Interviewer: The site on the addiction module toxin RelE is a largely helical surface where leucine, valine, alanine and tyrosine lie among charged residues. How does a binder cover the greasy part while satisfying the charges around it?

The target sequence is: MRVFKNNEFKKWSKKQGIEDKDLLRAVREMNDGLYDANLGGSVYKKRLAYGGKGKRGGVRTILAFRVRDKAFFMYGFSKNKLANITEKDEVALKALAEVYLNLTNKQLNAAVDAGNLMEVKHEKIDS

The starting minibinder, 63 residues long, is: ESDEDSIFNKAMKALKKIAKMLKASKDKEDNAEAYKLTMKALKILKKVEEEDEKKKKKKKKKQ

The predicted pose of the binder on its target:
Amino acid sequence: MRVFKNNEFKKWSKKQGIEDKDLLRAVREMNDGLYDANLGGSVYKKRLAYGGKGKRGGVRTILAFRVRDKAFFMYGFSKNKLANITEKDEVALKALAEVYLNLTNKQLNAAVDAGNLMEVKHEKIDS
Amino acid sequence: ESDEDSIFNKAMKALKKIAKMLKASKDKEDNAEAYKLTMKALKILKKVEEEDEKKKKKKKKKQ
């Protein structure tokens, strides 16, 4: 399972104090079918608990997701901002998700090297 | 410095960055399919943006 965030999500999540462990927990929940809404295709809304805040005090995220394959965190909303996703926004998120989910592993590595995506690494287990 | 960018504009920007990366790569031929998909996505979003602006223009004219 590979997990990524784009530049906009990275910037926003850093301001919120969201850590990579919080993203990995959310992806595990997504693999179990636990999400708040499917916006169509492979785009999902997911609430994120972080920093001792429960899910009610947390934030909402939007990710491109394919079960046990890949996750791309694209956008996030803090509780203090009323954020409605318009039809225009949904079209754009679906288009972006389709592109991300169809990149090969080599192309994903290139996107990380170019600074367009940042990979969220799982805890490494030495063999 | 664009904290006020809409989700739409942020998605468009992200697509443009992917397109630029795919075009600039020395694996350009291997990236042709991904580049085509990305450019198709950008074309769709540009059409959506154009239709939205046309609706605004017509509303202003009728008032």

Designer: All the structures and effects here are predictions from models, and none has been checked by experiment. The binder uses two helices. Its Ile7, Phe8, Ala11, Leu15, Ile18, Leu37 and Leu45 cover a strip that includes target Ala92, Leu93, Leu96, Val99 and Tyr100. Salt bridges reach target Glu8, Lys88 and Lys106. This is our initial template, meaning the best design so far, from which each mutant is made and against which it is compared.

Interviewer: What happens with the binder mutations Phe8 to Asp, Leu22 to Arg, Asp27 to Glu and Ile44 to Val?

Designer: Computed binding goes down sharply. In the template, Phe8 rests against target Lys88 and Ala92, and Leu22 against target Gln107. Putting charges at these nonpolar positions may be costly, but the mutant cannot be placed reliably on the target, so its contacts are unknown.

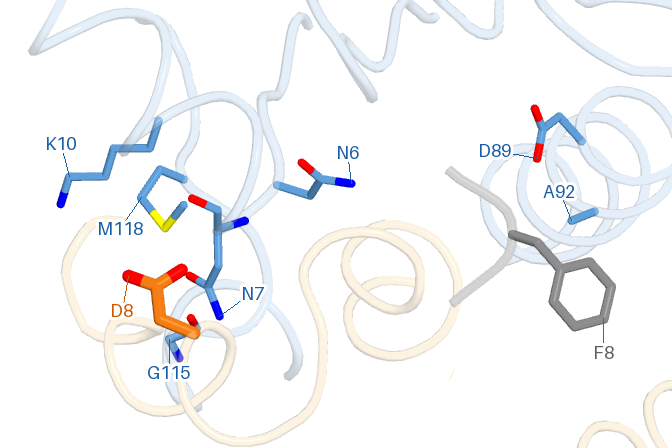
Phe8 to Asp, with the mutant overlaid on the template's pose, showing the old side chain in gray, the new in orange, and target residues including Asp89 and Ala92 in blue. These views use one predicted model apiece and draw its polar contacts as dashes; a bond that most other predictions lack is treated as absent in the text.

Interviewer: And Phe8 to Trp, Ala11 to Ser, Asp30 to Glu and Ala41 to Lys?

Designer: That set is predicted to be tolerated, with no real gain, so the template stays. Trp8 preserves the phenylalanine's contacts, and Glu30 still pairs with target Lys106. Ser11 adds hydrogen bonding to target Tyr75 and Lys41 a salt bridge to target Glu98, while binder Val48 loses target Lys88. New polar contacts may only repay the cost of shedding water.

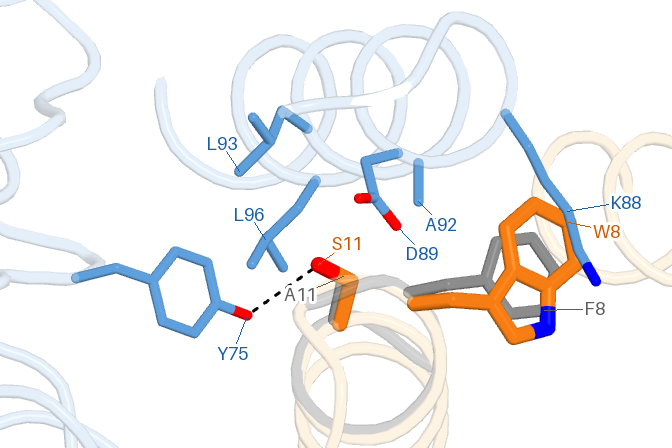
Phe8 to Trp and Ala11 to Ser beside target Tyr75, Lys88, Asp89 and Ala92.

Interviewer: What about Ile7 to Leu, Phe8 to Leu, Ala11 to His and Ala34 to Gly?

Designer: The calculation strongly disfavors them. Leu7 keeps the same partners and His11 reaches target Leu93 and Leu96, but Leu8 only grazes the surface the aromatic ring covered. Binder Ile18 also loses target Leu103. The missing ring, crowding at position 11 or a helix loosened by glycine could each contribute.

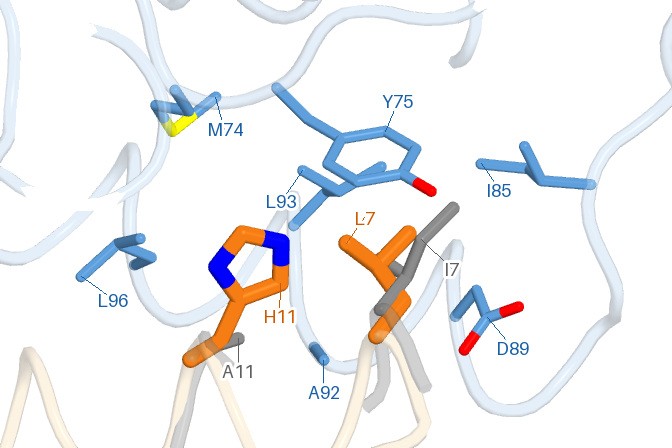
Ile7 to Leu and Ala11 to His with target Tyr75, Asp89, Ala92, Leu93 and Leu96.

Interviewer: How do Glu4 to Pro, Asp5 to Asn, Ile7 to Val and Glu53 to Gln fare?

Designer: Computed binding is about the same. Val7 sits against target Tyr75, Asp89 and Leu93, as isoleucine does, and the other new residues make no lasting contact with the target.

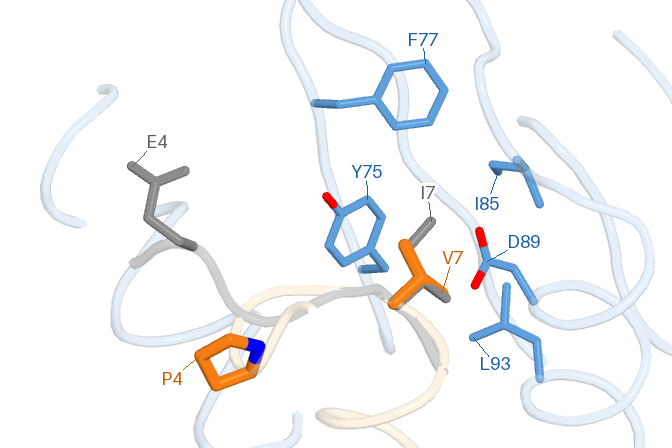
Ile7 to Val and Glu4 to Pro, shown with target Tyr75, Asp89 and Leu93.

Interviewer: What follows from Lys17 to Asn, Ile18 to Val, Leu22 to Lys and Leu37 to Ile?

Designer: They are predicted to be very damaging. Position 17 loses its backbone hydrogen bond with target Asn116, and the shorter Val18 gives up close packing against target Tyr100 and Leu103. Lys22 only brushes target Gln107, and Ile37 loses target Glu98. The far end of the binder's first helix seems to loosen at several points together.

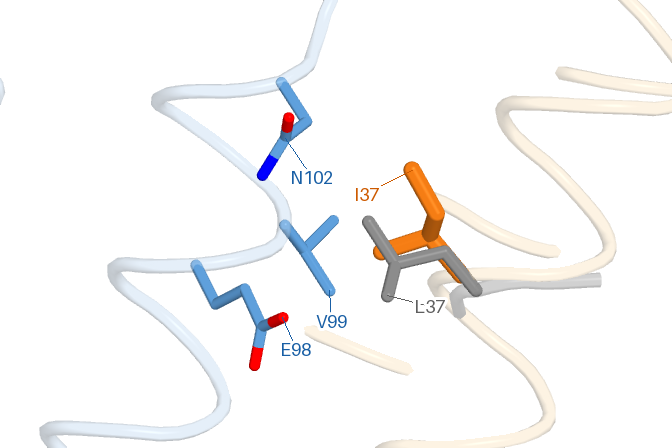
Leu37 to Ile next to target Glu98, Val99 and Asn102.

Interviewer: And Ile7 to Val alone?

Designer: It is predicted to be neutral. The smaller branched side chain meets the same target residues, suggesting that isoleucine's extra carbon adds little here.

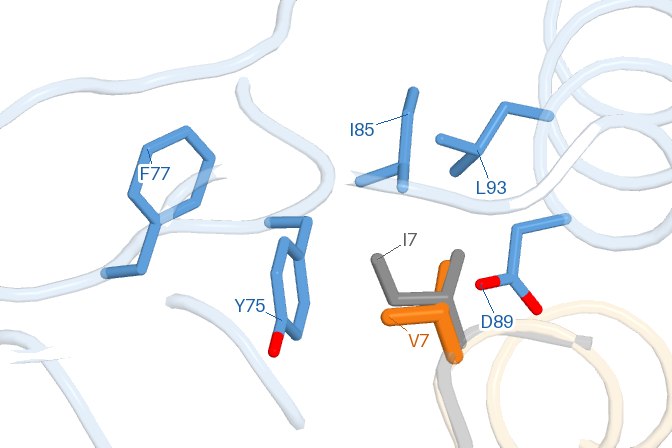
Ile7 to Val among target Tyr75, Phe77, Ile85, Asp89 and Leu93.

Interviewer: What does Lys58 to Ala do?

Designer: Computed binding hardly moves. This position lies late in the second helix, and neither residue engages the target. The salt bridge between binder Asp30 and target Lys106 disappears without evident cost, so it may be dispensable.

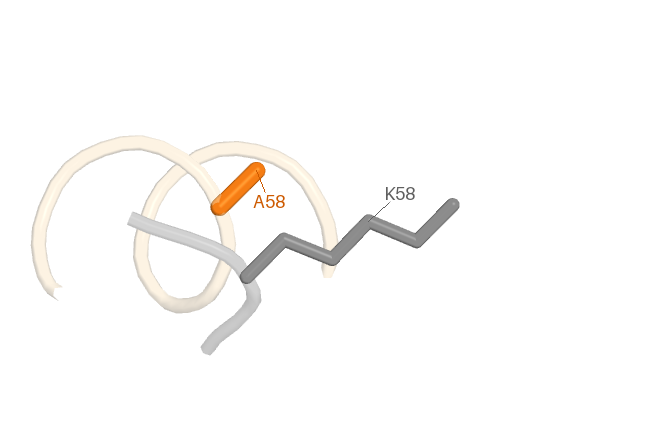
Lys58 to Ala, with the template overlaid on the mutant's pose and no target residue near enough to draw.

Interviewer: How about Glu1 to Ser?

Designer: Computed binding goes up, and this mutant becomes the template. The contacts do not explain why, since neither glutamate nor serine holds on to the target from this loop at the start of the chain.

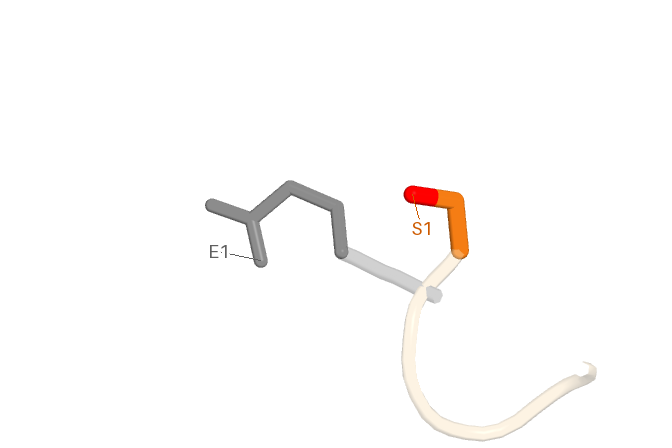
Glu1 to Ser, with no target residue close enough to show.

Interviewer: What about Leu37 to Ile by itself?

Designer: The calculation finds it tolerated, and the template stays. Isoleucine keeps target Val99 and Asn102 while letting go of Glu98. That suggests the large drop in the earlier mutant containing Ile37 owes more to the mutations at binder positions 17, 18 and 22.

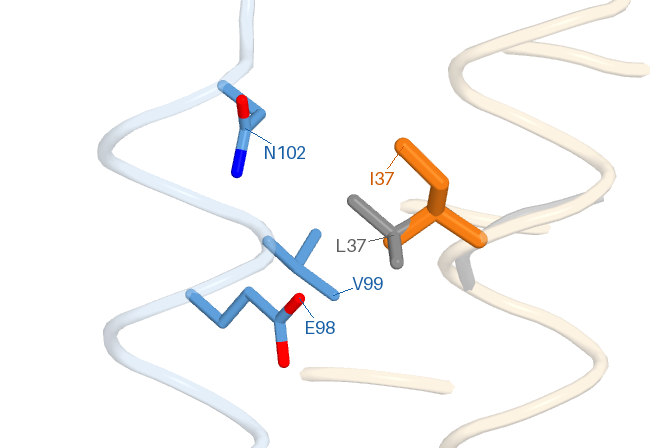
Leu37 to Ile facing target Glu98, Val99 and Asn102.

Interviewer: What happens with Asp5 to Asn, Ile7 to Pro, Lys13 to Arg and Ala14 to Ser?

Designer: The set is predicted to be advantageous, and all four mutations join Ser1 in the template. Arg13 forms a salt bridge with target Glu8, where lysine has no stable partner in the preceding template. Ser14 adds a hydrogen bond to target Asn6 while still lying against Leu96. Pro7 keeps isoleucine's partners, near the start of a helix where proline often fits, and Asn5 grazes target Tyr75.

In exchange, binder Lys10 loses its own bridge to target Glu8, and Ile18 loses target Leu103. The new polar contacts are a plausible source of the gain, but no single mutation can be credited.

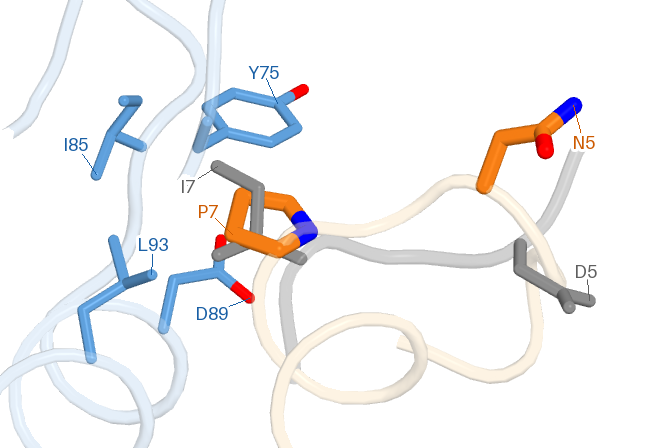
Ile7 to Pro and Asp5 to Asn with target Tyr75, Ile85, Asp89 and Leu93.

Interviewer: And Ala41 to Ile?

Designer: Computed binding stays level. Alanine only skims target Ala95 and Val99, whereas isoleucine settles against Ala95. However, binder Leu37 loses target Asn102 and Thr38 loses target Val99, so the added bulk may simply trade one contact for others along the second helix.

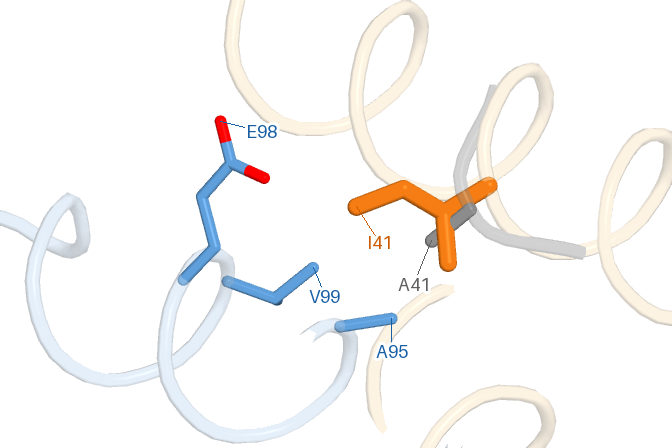
Ala41 to Ile beside target Ala95, Glu98 and Val99.

Interviewer: How do Asp30 to Tyr, Leu37 to Phe, Thr38 to His and Leu45 to Arg fare?

Designer: This mutant is heavily disfavored by the calculation. Arg45 abandons leucine's contacts with target Val91 and Ala92, His38 leaves target Val99, and Phe37 retains only Val99. Tyr30 gains packing against target Lys106 and Gln107, and binder Lys40 pairs with target Glu98, but these apparently cannot replace the second helix's nonpolar fit.

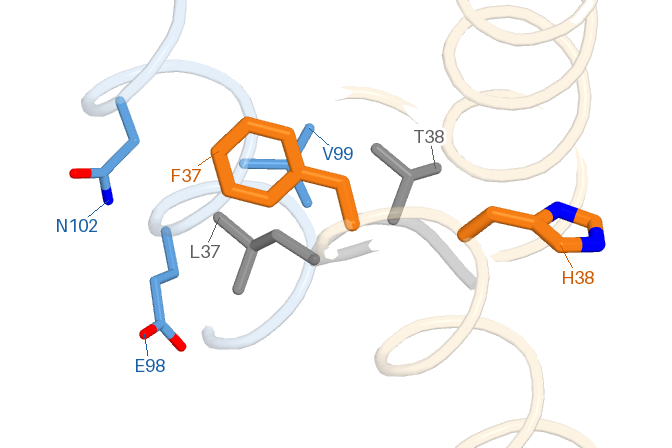
Leu37 to Phe and Thr38 to His with target Glu98, Val99 and Asn102.

Interviewer: What about Arg13 to Lys, Leu15 to Phe, Asp27 to Glu and Asp52 to Leu?

Designer: Computed binding goes down steeply. Binder positions 13, 27 and 52 lose their salt bridges to target Glu8, Lys106 and Lys88, respectively. The first two keep their charge, so side-chain shape and reach seem to matter. Phe15 adds target Ala95 to its contacts with Leu96 and Val99, but binder Ala11 loses target Leu96. Either the lost bridges or the larger side chain could be responsible.

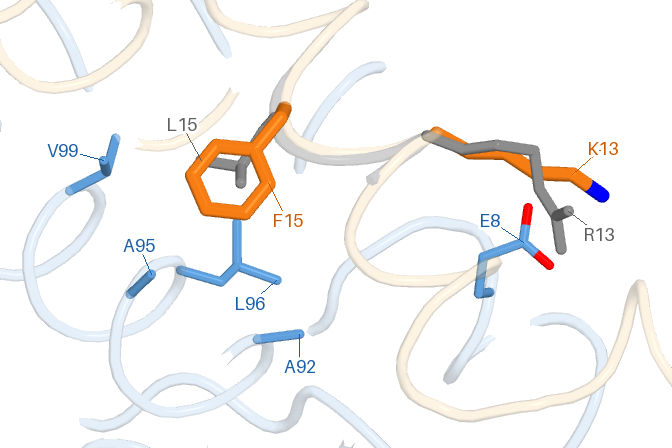
Leu15 to Phe and Arg13 to Lys with target Glu8, Ala95, Leu96 and Val99.

Interviewer: What does Lys23 to Glu do?

Designer: The charge reversal is predicted to be tolerated, without benefit. Although this position is on the first helix, neither side chain has a regular partner on the target.

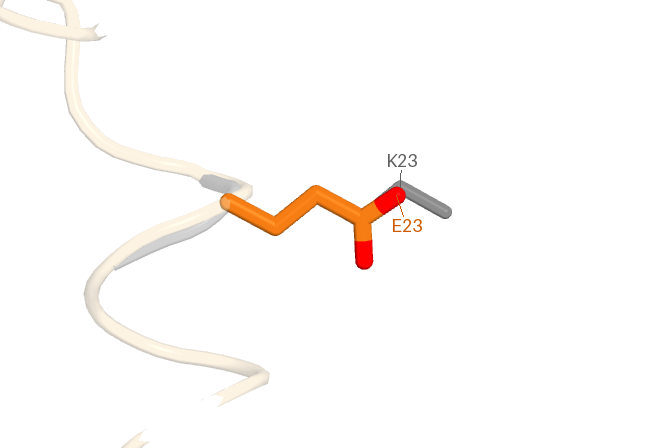
Lys23 to Glu, with no target residue within drawing distance.

Interviewer: And Ile44 to Phe?

Designer: The calculation shows no clear preference. The ring rests on target Val91, which isoleucine only brushes, but that extra contact appears to be worth little.

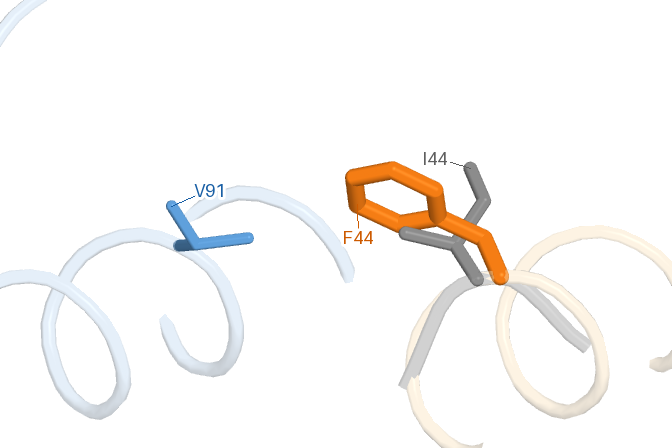
Ile44 to Phe next to target Val91.

Interviewer: What follows from Pro7 to His, Ala11 to Met, Met21 to Asn and Leu37 to Arg?

Designer: Together they are predicted to be damaging. His7 hydrogen-bonds to target Tyr75 but loses Asp89 and Leu93. Asn21 gives up methionine's packing against target Ala110 and Ala111, and Arg37 loses target Glu98 despite their opposite charges. Met11 touches more of the target, yet binder Arg13 and Ser14 lose their polar links, perhaps because the extra bulk shifts the helix.

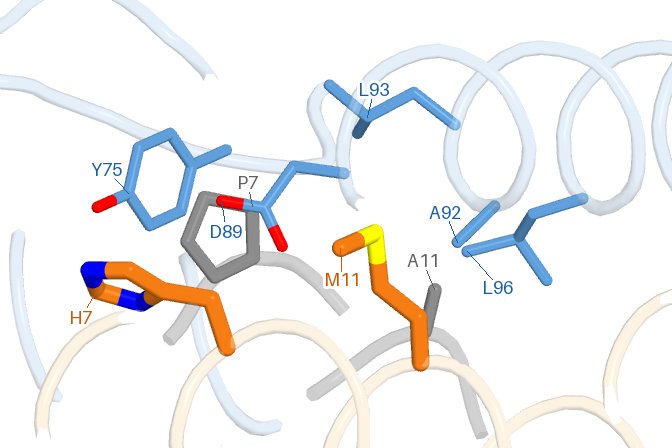
Ala11 to Met and Pro7 to His among target Tyr75, Asp89, Ala92, Leu93 and Leu96.

Interviewer: How about Pro7 to Arg, Phe8 to His, Leu22 to Ala and Asn31 to Gln?

Designer: Computed binding goes down a long way. Arg7 gains a salt bridge to target Asp89 and hydrogen bonds to Tyr75 and the Asn84 backbone, but loses Leu93. His8 keeps phenylalanine's partners with a more polar ring. Target Gln107 loses both its packing with binder position 22 and its hydrogen bond with position 31, and binder Ser14 no longer bonds to target Asn6. The added polar contacts seem unable to offset these losses.

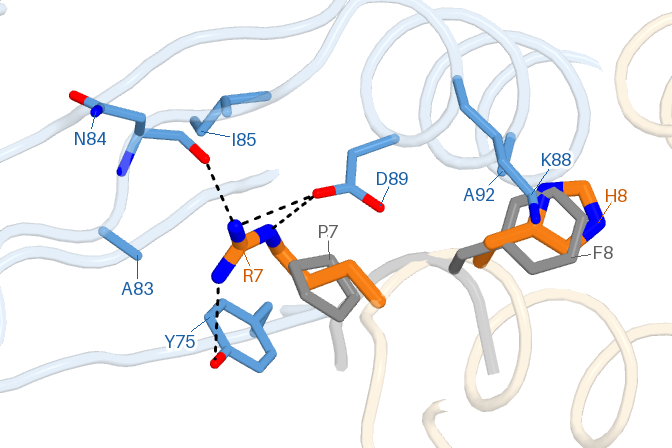
Pro7 to Arg and Phe8 to His with target Tyr75, Asn84, Lys88, Asp89 and Ala92.

Interviewer: Which design comes out best overall?

Designer: It is the template carrying Glu1 to Ser, Asp5 to Asn, Ile7 to Pro, Lys13 to Arg and Ala14 to Ser. Its computed binding is better than the starting design's, and its interface is predicted with confidence.

Its sequence is: SSDENSPFNKAMRSLKKIAKMLKASKDKEDNAEAYKLTMKALKILKKVEEEDEKKKKKKKKKQ

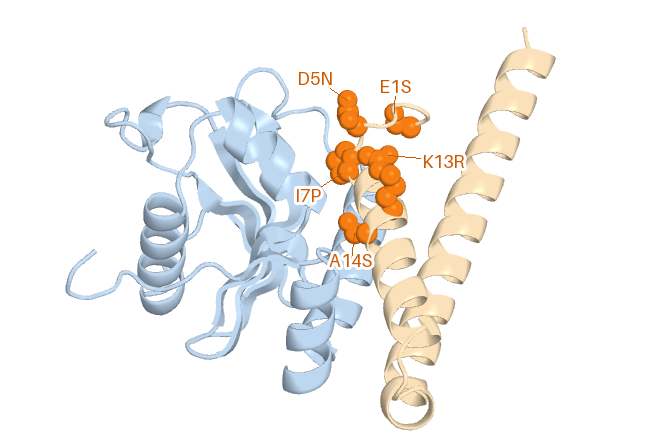
The whole final complex, with the target in pale blue, the binder in pale orange and the side chains that differ from the start as orange spheres.

Interviewer: So what does this target want from a binder?

Designer: The predictions favor a closely fitted nonpolar face. On the binder's first helix, that means proline, isoleucine or valine at position 7 against target Tyr75 and Leu93, and phenylalanine or tryptophan at 8 against target Lys88 and Ala92. Positions 11 and 14 stay small, while Leu15, Ile18, Met21 and Leu22 cover the target from Leu96 to Ala111. On the second helix, leucine or isoleucine at 37 and Thr38 meet target Val99, and Leu45 covers target Val91 and Ala92.

Around that face, the favored design pairs binder Arg13, Asp27 and Asp52 with target Glu8, Lys106 and Lys88, and hydrogen-bonds binder Ser14, Lys17 and Asn31 to target Asn6, Asn116 and Gln107.

The calculations disfavor mutants that put charges at binder positions 8, 22 or 45, add a bulky residue at 11, shorten 18 or 22, or break several salt bridges together. Those warnings are inferences from combined mutations, but they point the same way: an extra contact is seldom predicted to help when it disturbs the fit already there.